A phenylalanine sits on a short strand of the target, a DUF4176 domain-containing protein from Paenibacillus dendritiformis, with leucines and charged side chains nearby. The binder is a nanobody, whose three variable loops are called CDR1, CDR2 and CDR3. Every structure and outcome here is a computer prediction that no experiment has tested.

The target sequence: MEKLLPIGSVVRLRNGEKRIMIYGRYQKKVNSELVFDYIACLYPEGNMNPNQAFLFDHDLIEEIYFRGFQDIEELSYNQMLQDYRERVDDSN

The starting nanobody: QVQLVETGGGLVQPGGSLRLSCAASGFNFGDYRYGWARQVPGKGLEWVSYIKRSGSSIYQDSVKGRFTISRDNAKSTVYLQMNSLKPEDTAVYYCATWRAIQRIGEDYDSWGQGTQVTVSS

Predicted complex (target, then binder):
Amino acid sequence: MEKLLPIGSVVRLRNGEKRIMIYGRYQKKVNSELVFDYIACLYPEGNMNPNQAFLFDHDLIEEIYFRGFQDIEELSYNQMLQDYRERVDDSN
Amino acid sequence: QVQLVETGGGLVQPGGSLRLSCAASGFNFGDYRYGWARQVPGKGLEWVSYIKRSGSSIYQDSVKGRFTISRDNAKSTVYLQMNSLKPEDTAVYYCATWRAIQRIGEDYDSWGQGTQVTVSS
Repeated sequence: MEKLLPIGSVVRLRNGEKRIMIYGRYQKKVNSELVFDYIACLYPEGNMNPNQAFLFDHDLIEEIYFRGFQDIEELSYNQMLQDYRERVDDSN
Repeated sequence: QVQLVETGGGLVQPGGSLRLSCAASGFNFGDYRYGWARQVPGKGLEWVSYIKRSGSSIYQDSVKGRFTISRDNAKSTVYLQMNSLKPEDTAVYYCATWRAIQRIGEDYDSWGQGTQVTVSS
């Protein structure tokens, strides 16, 4: 299972042309048990309307334009996320 | 555009097994996540399992180790293998699908008609 991109990453999804910026990870959909790898807003517009944010998984990413900032704090948090994601994933 | 057709339900004794199938039709099978939910008598609808495009699978605690979800991309079909069935597994089982991309304000889900599973002596 691949580690998630850092927040601030700018990507494009399969079958899409608009760039989007990741601002959250491991996002649970409200009133659902569904968890998505990412929540993102439009690039460069930003999160102008929170109800129009995108929820998607990592495997839908076709191109990465910018990998967000990573320091020891981000790397530590990302490892914690990865450990949790692997604990709840029963495919292996 | 996507149609879901469940098969494989029926009557089975406790400890038995069933394999549910969900045939999905449409050109964009890979644009969706798939899963199973069930309507248990006297309770609301509850999720059972789902499988991501990556093959990652997630299970409700009460079915872990007994149920296995899988997908066959070549056949556009999702399966739920149910082993060690218990009376509390009696329910109408629905195949469900969600778009791989969702807007946060959208409640975009599609369901099949359901298949009855009855676990009884």

Residues are numbered sequentially along each chain, without an antibody numbering scheme. Each trial makes substitutions in the working design, the best nanobody so far, and is compared with it.

## Trial 1: positions 34 and 104

Does changing Tyr34 to Phe in CDR1 and Ile104 to Ala in CDR3 impair binding? No, predicted binding improves, and both substitutions enter the working design.

The starting nanobody has no reliable placement on the target. Now Ala104 rests against the target's Asn51 and Ala53, with a backbone-to-backbone hydrogen bond to the latter. A smaller side chain may let the chains approach, although Phe34, which makes no lasting contact, could help indirectly.

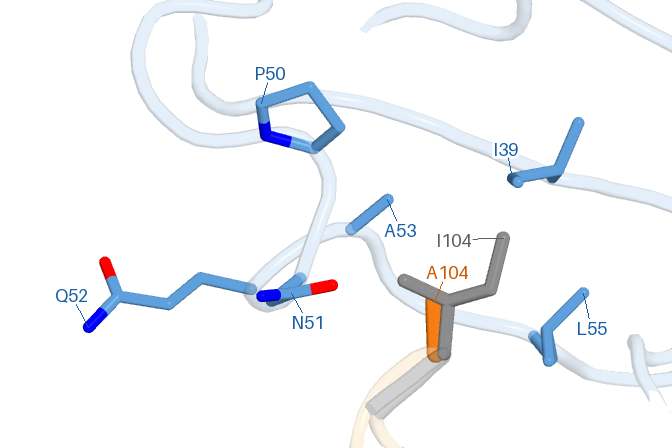
Ile104 to Ala near the target's Asn51 and Ala53, with the old side chain gray, the new one orange and target residues blue. In every panel, a dashed line is a polar contact in that particular model; the discussion ignores those that don't recur across predictions.

## Trial 2: positions 33 and 56

After Arg33 to Lys in CDR1 and Ser56 to Gln in CDR2, does the nanobody bind more or less avidly? Less avidly, the prediction suggests.

Arg33 forms a salt bridge with the target's Asp57, hydrogen-bonds to its Val35 backbone and lies against its Phe36, while Ser56 hydrogen-bonds to its Asp89. The variant cannot be placed reliably. Lysine keeps the charge, so charge alone seems insufficient, though Gln56 may be responsible.

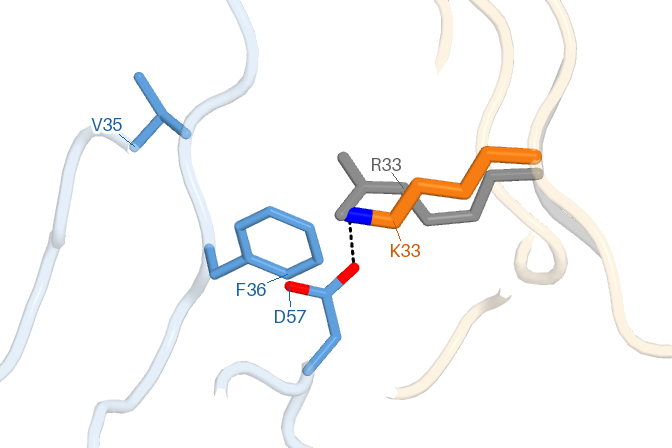
Arg33 to Lys beside the target's Val35, Phe36 and Asp57.

## Trial 3: position 33

How does Arg33 to Tyr stack up against the working design? Ahead on predicted binding, so it is kept.

Tyrosine replaces arginine's contacts with a hydrogen bond to the target's Asp57, so this position needs no positive charge. The binder's Lys52 leaves the target's Asp37 and takes over from the binder's Tyr50 in bonding to the target's Val35 backbone. The binder's Ser57 and Tyr59 gain backbone hydrogen bonds to the target's Ser91 and Asp90. This wider rearrangement may explain the gain.

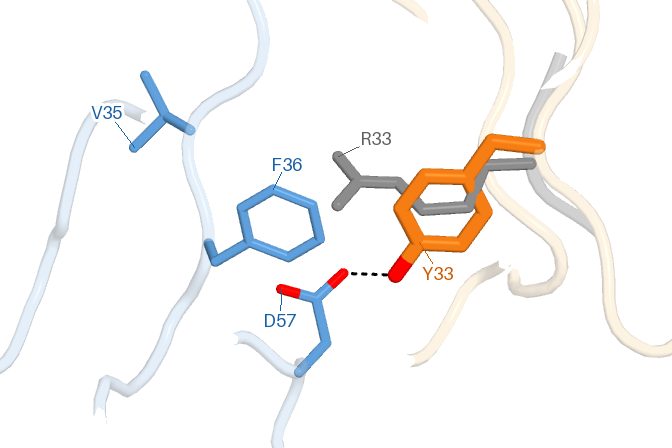
Arg33 to Tyr beside the target's Val35, Phe36 and Asp57.

## Trial 4: positions 58 and 103

Do Ile58 to Thr in CDR2 and Arg103 to Glu in CDR3 impair binding? No; predicted binding is left intact, and the working design stays.

Position 58 only grazes the target either way. Glu103 gives up arginine's contacts with the target's Gln52, but still lies against its Phe54 and bonds through the backbone to its Lys29. Tolerance of a charge reversal suggests that those two contacts matter more than the side chain's tip.

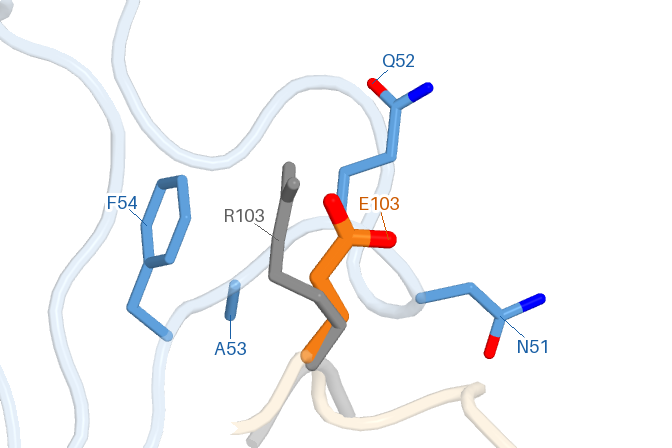
Arg103 to Glu near the target's Gln52 and Phe54.

## Trial 5: positions 103 and 105

With Arg103 to Phe and Gly105 to Arg, both in CDR3, is binding more or less avid? Far less avid, by prediction.

No dependable complex emerges. In the working design, Gly105 makes a backbone-to-backbone hydrogen bond with the target's Asn51. Glycine allows close approaches and unusual backbone angles that arginine may not, but the ring at 103 could also contribute.

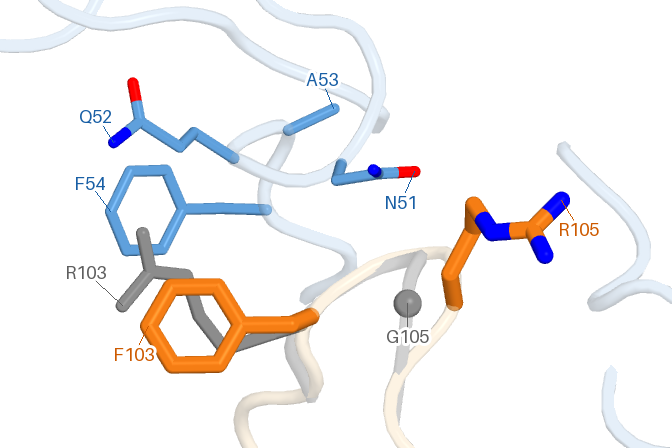
Arg103 to Phe and Gly105 to Arg near the target's Asn51, Gln52 and Phe54.

## Trial 6: positions 54 and 103

Where does a variant with Ser54 to Tyr in CDR2 and Arg103 to Tyr stand on predicted binding? Behind the working design.

Ser54 only brushes the target's Asp59, whereas Tyr54 presses against it and hydrogen-bonds to the target's Arg14. Tyr103 still covers the target's Gln52 and Phe54 but loses both of arginine's hydrogen bonds, and the binder's links to the target's Asp90 and Ser91 disappear. Either ring might shift the nanobody unfavorably.

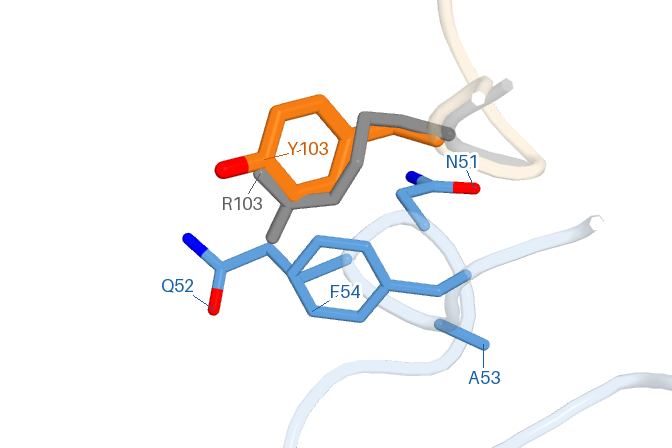
Arg103 to Tyr near the target's Gln52 and Phe54.

## Trial 7: position 103

Does Arg103 to Ile alone impair binding? No, computed binding is about the same, and arginine stays.

Isoleucine keeps the packing against the target's Gln52 and Phe54 and the backbone bond to its Lys29, so a medium-sized hydrocarbon seems sufficient. The links to the target's Asp90 and Ser91 vanish here too, which makes their loss a weak explanation for the previous result.

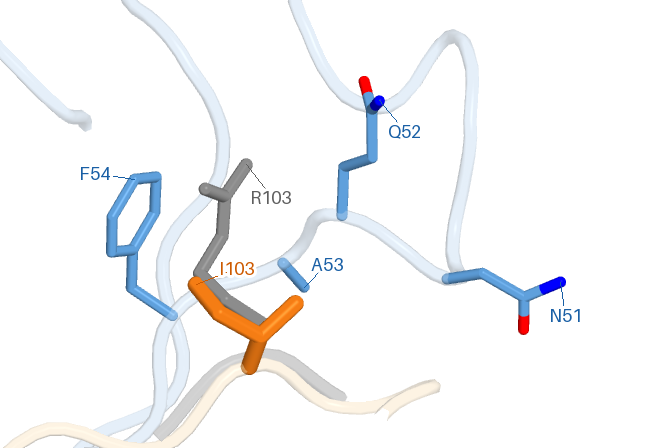
Arg103 to Ile near the target's Gln52 and Phe54.

## Trial 8: positions 58 and 108

After Ile58 to Leu and, in CDR3, Tyr108 to Asp, does the nanobody bind more or less avidly? More avidly in the model, and both are carried forward.

Leu58 skims the target's Val88 and Asp90 as isoleucine does, and neither residue at 108 holds a contact. The binder's Ala100 newly settles against the target's Leu60, but the substituted residues' own contacts do not explain the gain.

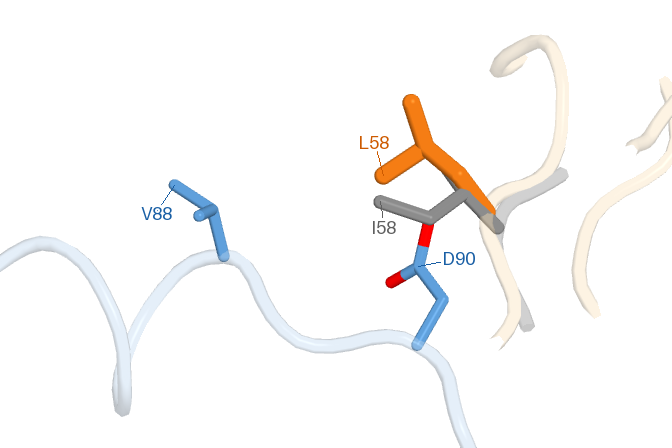
Ile58 to Leu near the target's Val88 and Asp90.

## Trial 9: positions 53, 55, 100 and 105

How do Arg53 to Leu and Gly55 to Asn in CDR2, with Ala100 to Phe and Gly105 to Asp in CDR3, compare with the working design? Far behind on predicted binding.

The variant finds no reliable placement. Arg53, though near the target's like-charged Arg14, forms a salt bridge with its Asp59 that leucine cannot make. The other substitutions enlarge tiny residues: Gly55 by the target's Ser91, Ala100 against its Leu60 and Gly105 against its Asn51. Any of the four could be costly.

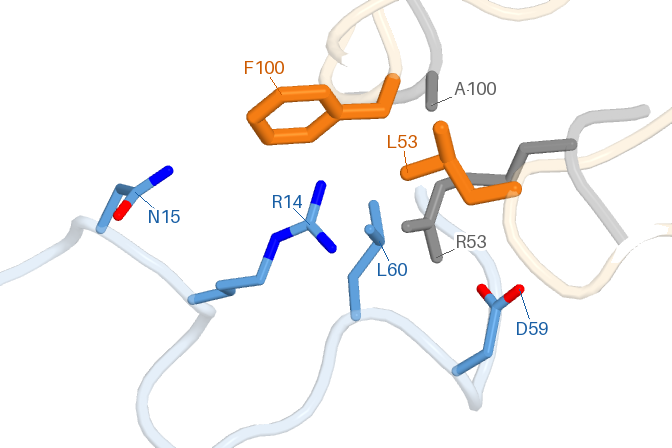
Ala100 to Phe and Arg53 to Leu near the target's Arg14, Asp59 and Leu60.

## Trial 10: positions 101 and 109

Do Ile101 to Val and Asp109 to Tyr, both in CDR3, impair binding? Yes, predicted binding is greatly impaired.

Valine touches the target's Leu13 and Leu60 as isoleucine does, but with one carbon fewer it may fill this hydrophobic spot less well. Unlike Asp109, Tyr109 reaches the target, hydrogen-bonding to Ser32 and resting on Leu34. Meanwhile, the binder's Ser57 and Tyr59 let go of the target's Asp90.

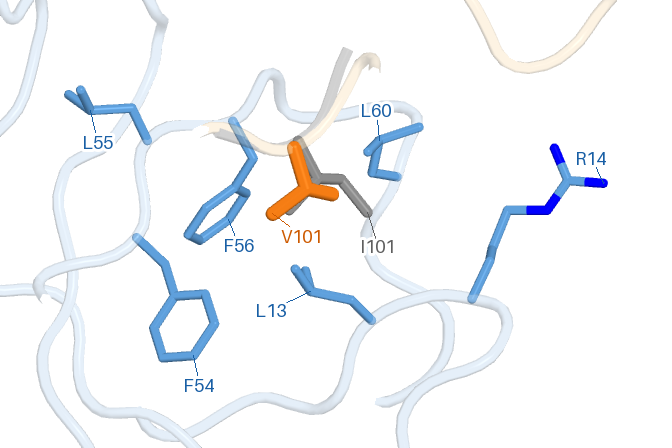
Ile101 to Val near the target's Leu13 and Leu60.

## Trial 11: positions 101 and 103

Is binding more or less avid when Ile101 to Val comes with Arg103 to Ile? Less avid, according to the prediction.

Val101 again meets the target's Leu13 and Leu60, and Ile103 its Gln52 and Phe54, while the binder loses bonds to the target's Glu33 and Asp90. Since Ile103 alone is neutral in an earlier design, suspicion falls on valine, common to this trial and the previous one.

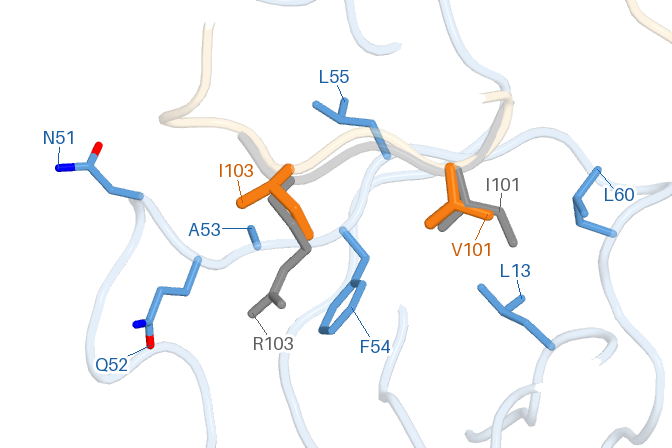
Arg103 to Ile and Ile101 to Val near the target's Leu13, Gln52, Phe54 and Leu60.

## Trial 12: positions 50 and 100

How does pairing Tyr50 to Met in CDR2 with Ala100 to Thr stack up? Far behind the working design on modelled binding.

Met50 keeps tyrosine's contact with the target's Leu34 and adds its Glu33. Thr100 still touches the target's Leu60, but the binder's Arg53 no longer does. The branched, polar threonine may crowd this spot, though methionine's share is unknown.

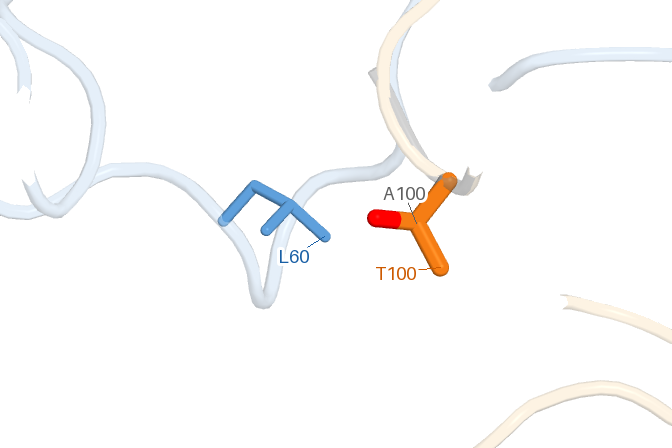
Ala100 to Thr beside the target's Leu60.

## Trial 13: positions 98 and 100

Do Trp98 to Asn in CDR3 and Ala100 to Leu impair binding? Yes, the predicted loss is large.

Trp98 lies against the target's Leu34, whereas Asn98 only grazes its Lys29. Leu100 meets the target's Leu60, and again the binder's Arg53 loses that contact. Leucine is nonpolar, so size looks a likelier problem at 100 than polarity, although losing tryptophan may count too.

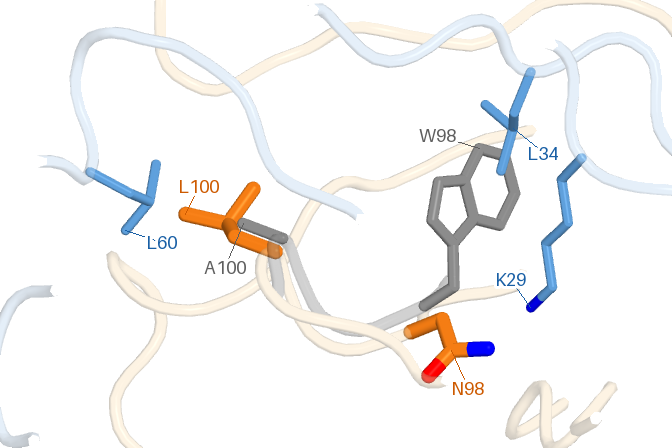
Ala100 to Leu and Trp98 to Asn near the target's Lys29, Leu34 and Leu60.

## Trial 14: positions 57, 98, 103 and 106

After Ser57 to Thr in CDR2, plus Trp98 to Thr, Arg103 to Ile and Glu106 to Arg in CDR3, is binding more or less avid? Apparently neither; the prediction is about unchanged, and none is kept.

Thr57 still bonds to the target's Asp90 but not its Ser91, Thr98 only brushes its Leu34, and Ile103 covers its Gln52 and Phe54. Position 106 holds the target's Lys29 through the backbone, which may explain why reversing its charge is tolerated. The tryptophan appears dispensable, pointing back to Leu100 in the previous trial.

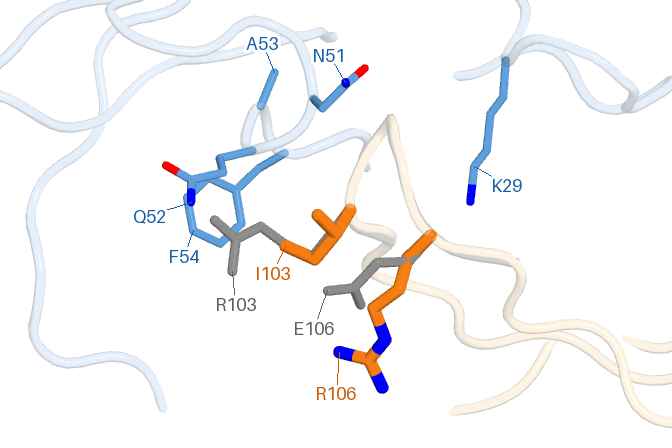
Arg103 to Ile and Glu106 to Arg near the target's Lys29, Gln52 and Phe54.

## Trial 15: positions 98 and 109

How does Trp98 to Thr with Asp109 to Tyr compare with the working design? Ahead on predicted binding, and both are adopted.

Thr98 trades tryptophan's packing on the target's Leu34 for a light touch, while Tyr109 adds a hydrogen bond to its Ser32. Removing one large ring may make room for another. Tyr109 is evidently acceptable here, which strengthens the case against Val101 in trial 10.

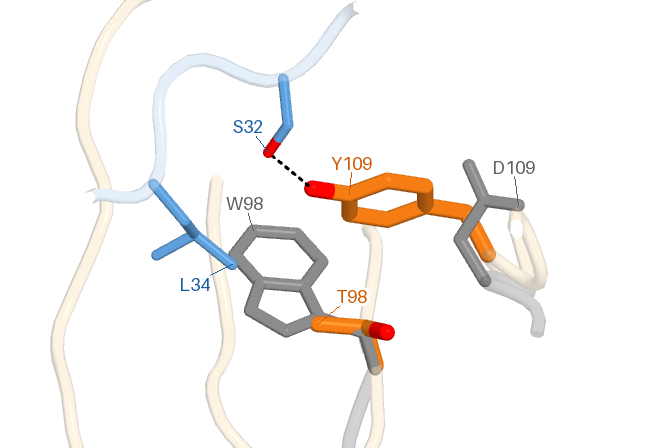
Trp98 to Thr and Asp109 to Tyr near the target's Ser32 and Leu34.

## Trial 16: positions 50, 57, 99 and 103

Do Tyr50 to His, Ser57 to Thr, Arg99 to Pro in CDR3 and Arg103 to Ile impair binding? No, they improve predicted binding, and all four are kept.

His50 stays on the target's Leu34 but leaves its Glu33, which the binder's Leu58 now meets. Thr57 drops serine's bonds to the target's Asp90 and Ser91, and Ile103 keeps the packing on its Gln52 and Phe54. The binder's Asp31 and Gln102 gain contacts with the target's Asn15 and Lys29, respectively. Pro99, like the arginine before it, has no lasting contact but might stiffen CDR3. No single substitution can be credited.

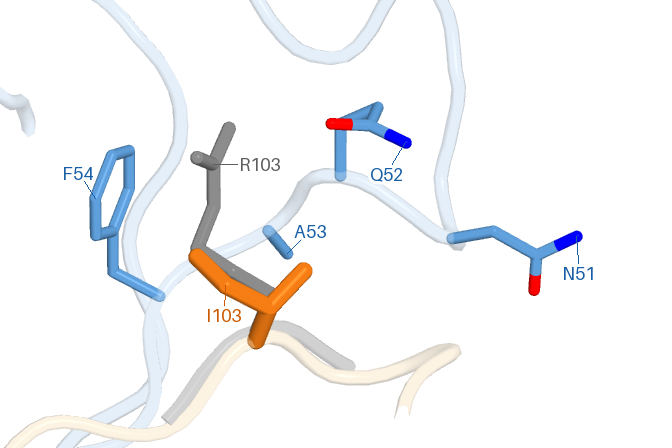
Arg103 to Ile near the target's Gln52 and Phe54.

## Trial 17: positions 100 and 109

With Ala100 to Thr and Tyr109 to Pro, does the nanobody bind more or less avidly? Much less avidly, the model suggests.

Pro109 loses tyrosine's faint contact with the target's Leu34 and may distort the loop. Thr100 touches the target's Leu60, but the binder's Arg53 again leaves that residue, and the binder's Asp31 loses the target's Arg14 and Asn15. Every enlargement of Ala100 accompanies a large predicted loss, which suggests tight space, though none is tried alone.

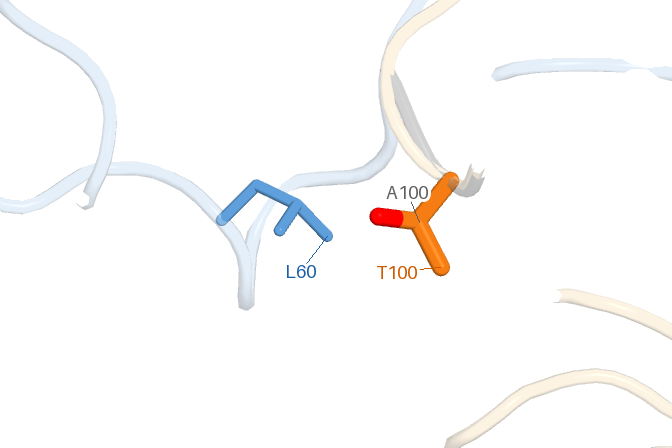
Ala100 to Thr beside the target's Leu60.

## Trial 18: position 104

How does Ala104 to Lys stack up on predicted binding? Roughly level with the working design, so alanine stays.

Lysine keeps the packing and backbone bond with the target's Ala53 but loses its Asn51, and the binder's Gln102 packs less closely. Smallness is therefore not essential at 104. A flexible, unbranched chain may bend away where the starting isoleucine cannot.

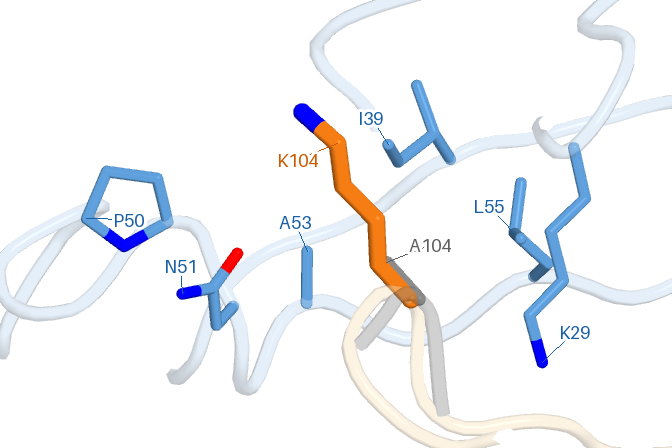
Ala104 to Lys near the target's Asn51 and Ala53.

## What this target wants

The best design overall comes from trial 16. Its predicted binding is far better than the starting nanobody's, and its interface is modelled with confidence.

Its sequence: QVQLVETGGGLVQPGGSLRLSCAASGFNFGDYYFGWARQVPGKGLEWVSHIKRSGSTLYQDSVKGRFTISRDNAKSTVYLQMNSLKPEDTAVYYCATTPAIQIAGEDDYSWGQGTQVTVSS

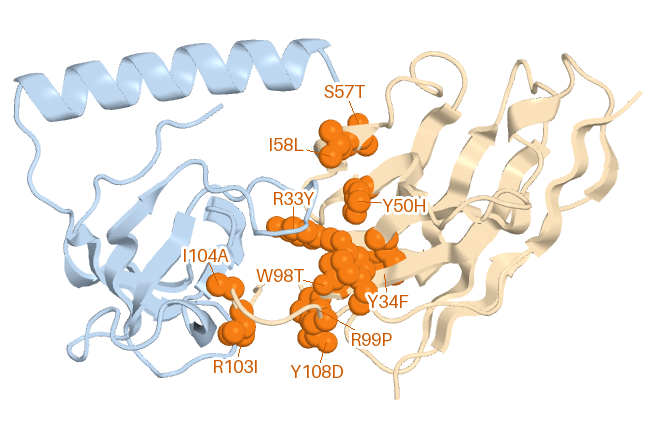
The whole final complex, with the target pale blue, the binder pale orange and side chains that differ from the start as orange spheres.

The predictions favor a CDR3 that grips through its backbone. The binder's Gln102, Ala104 and Gly105 pair with the backbones of the target's Leu55, Ala53 and Asn51, while the backbones of Ile103 and Glu106 hold the target's Lys29. Beside these bonds, they favor a tiny Ala100 against the target's Leu60 and a full-sized Ile101 against its Leu13 and Leu60. Position 103 can meet the target's Phe54 with isoleucine, arginine or glutamate, and position 104 accepts alanine or lysine.

Around this core, the predictions favor tyrosine over arginine at binder position 33, hydrogen-bonding to the target's Asp57. The best design also pairs Asp31, Lys52 and Arg53 with the target's oppositely charged Arg14, Asp57 and Asp59, and rests Trp47, His50 and Leu58 on the target's Glu33 and Leu34, though none of these is tested alone. Bonds to the target's Asp90 and Ser91 appear optional.

The predictions argue against enlarging Ala100, shortening Ile101, replacing Gly105 or putting an aromatic ring at 103. Each of these warnings rests on substitutions made in combination, so each remains an inference.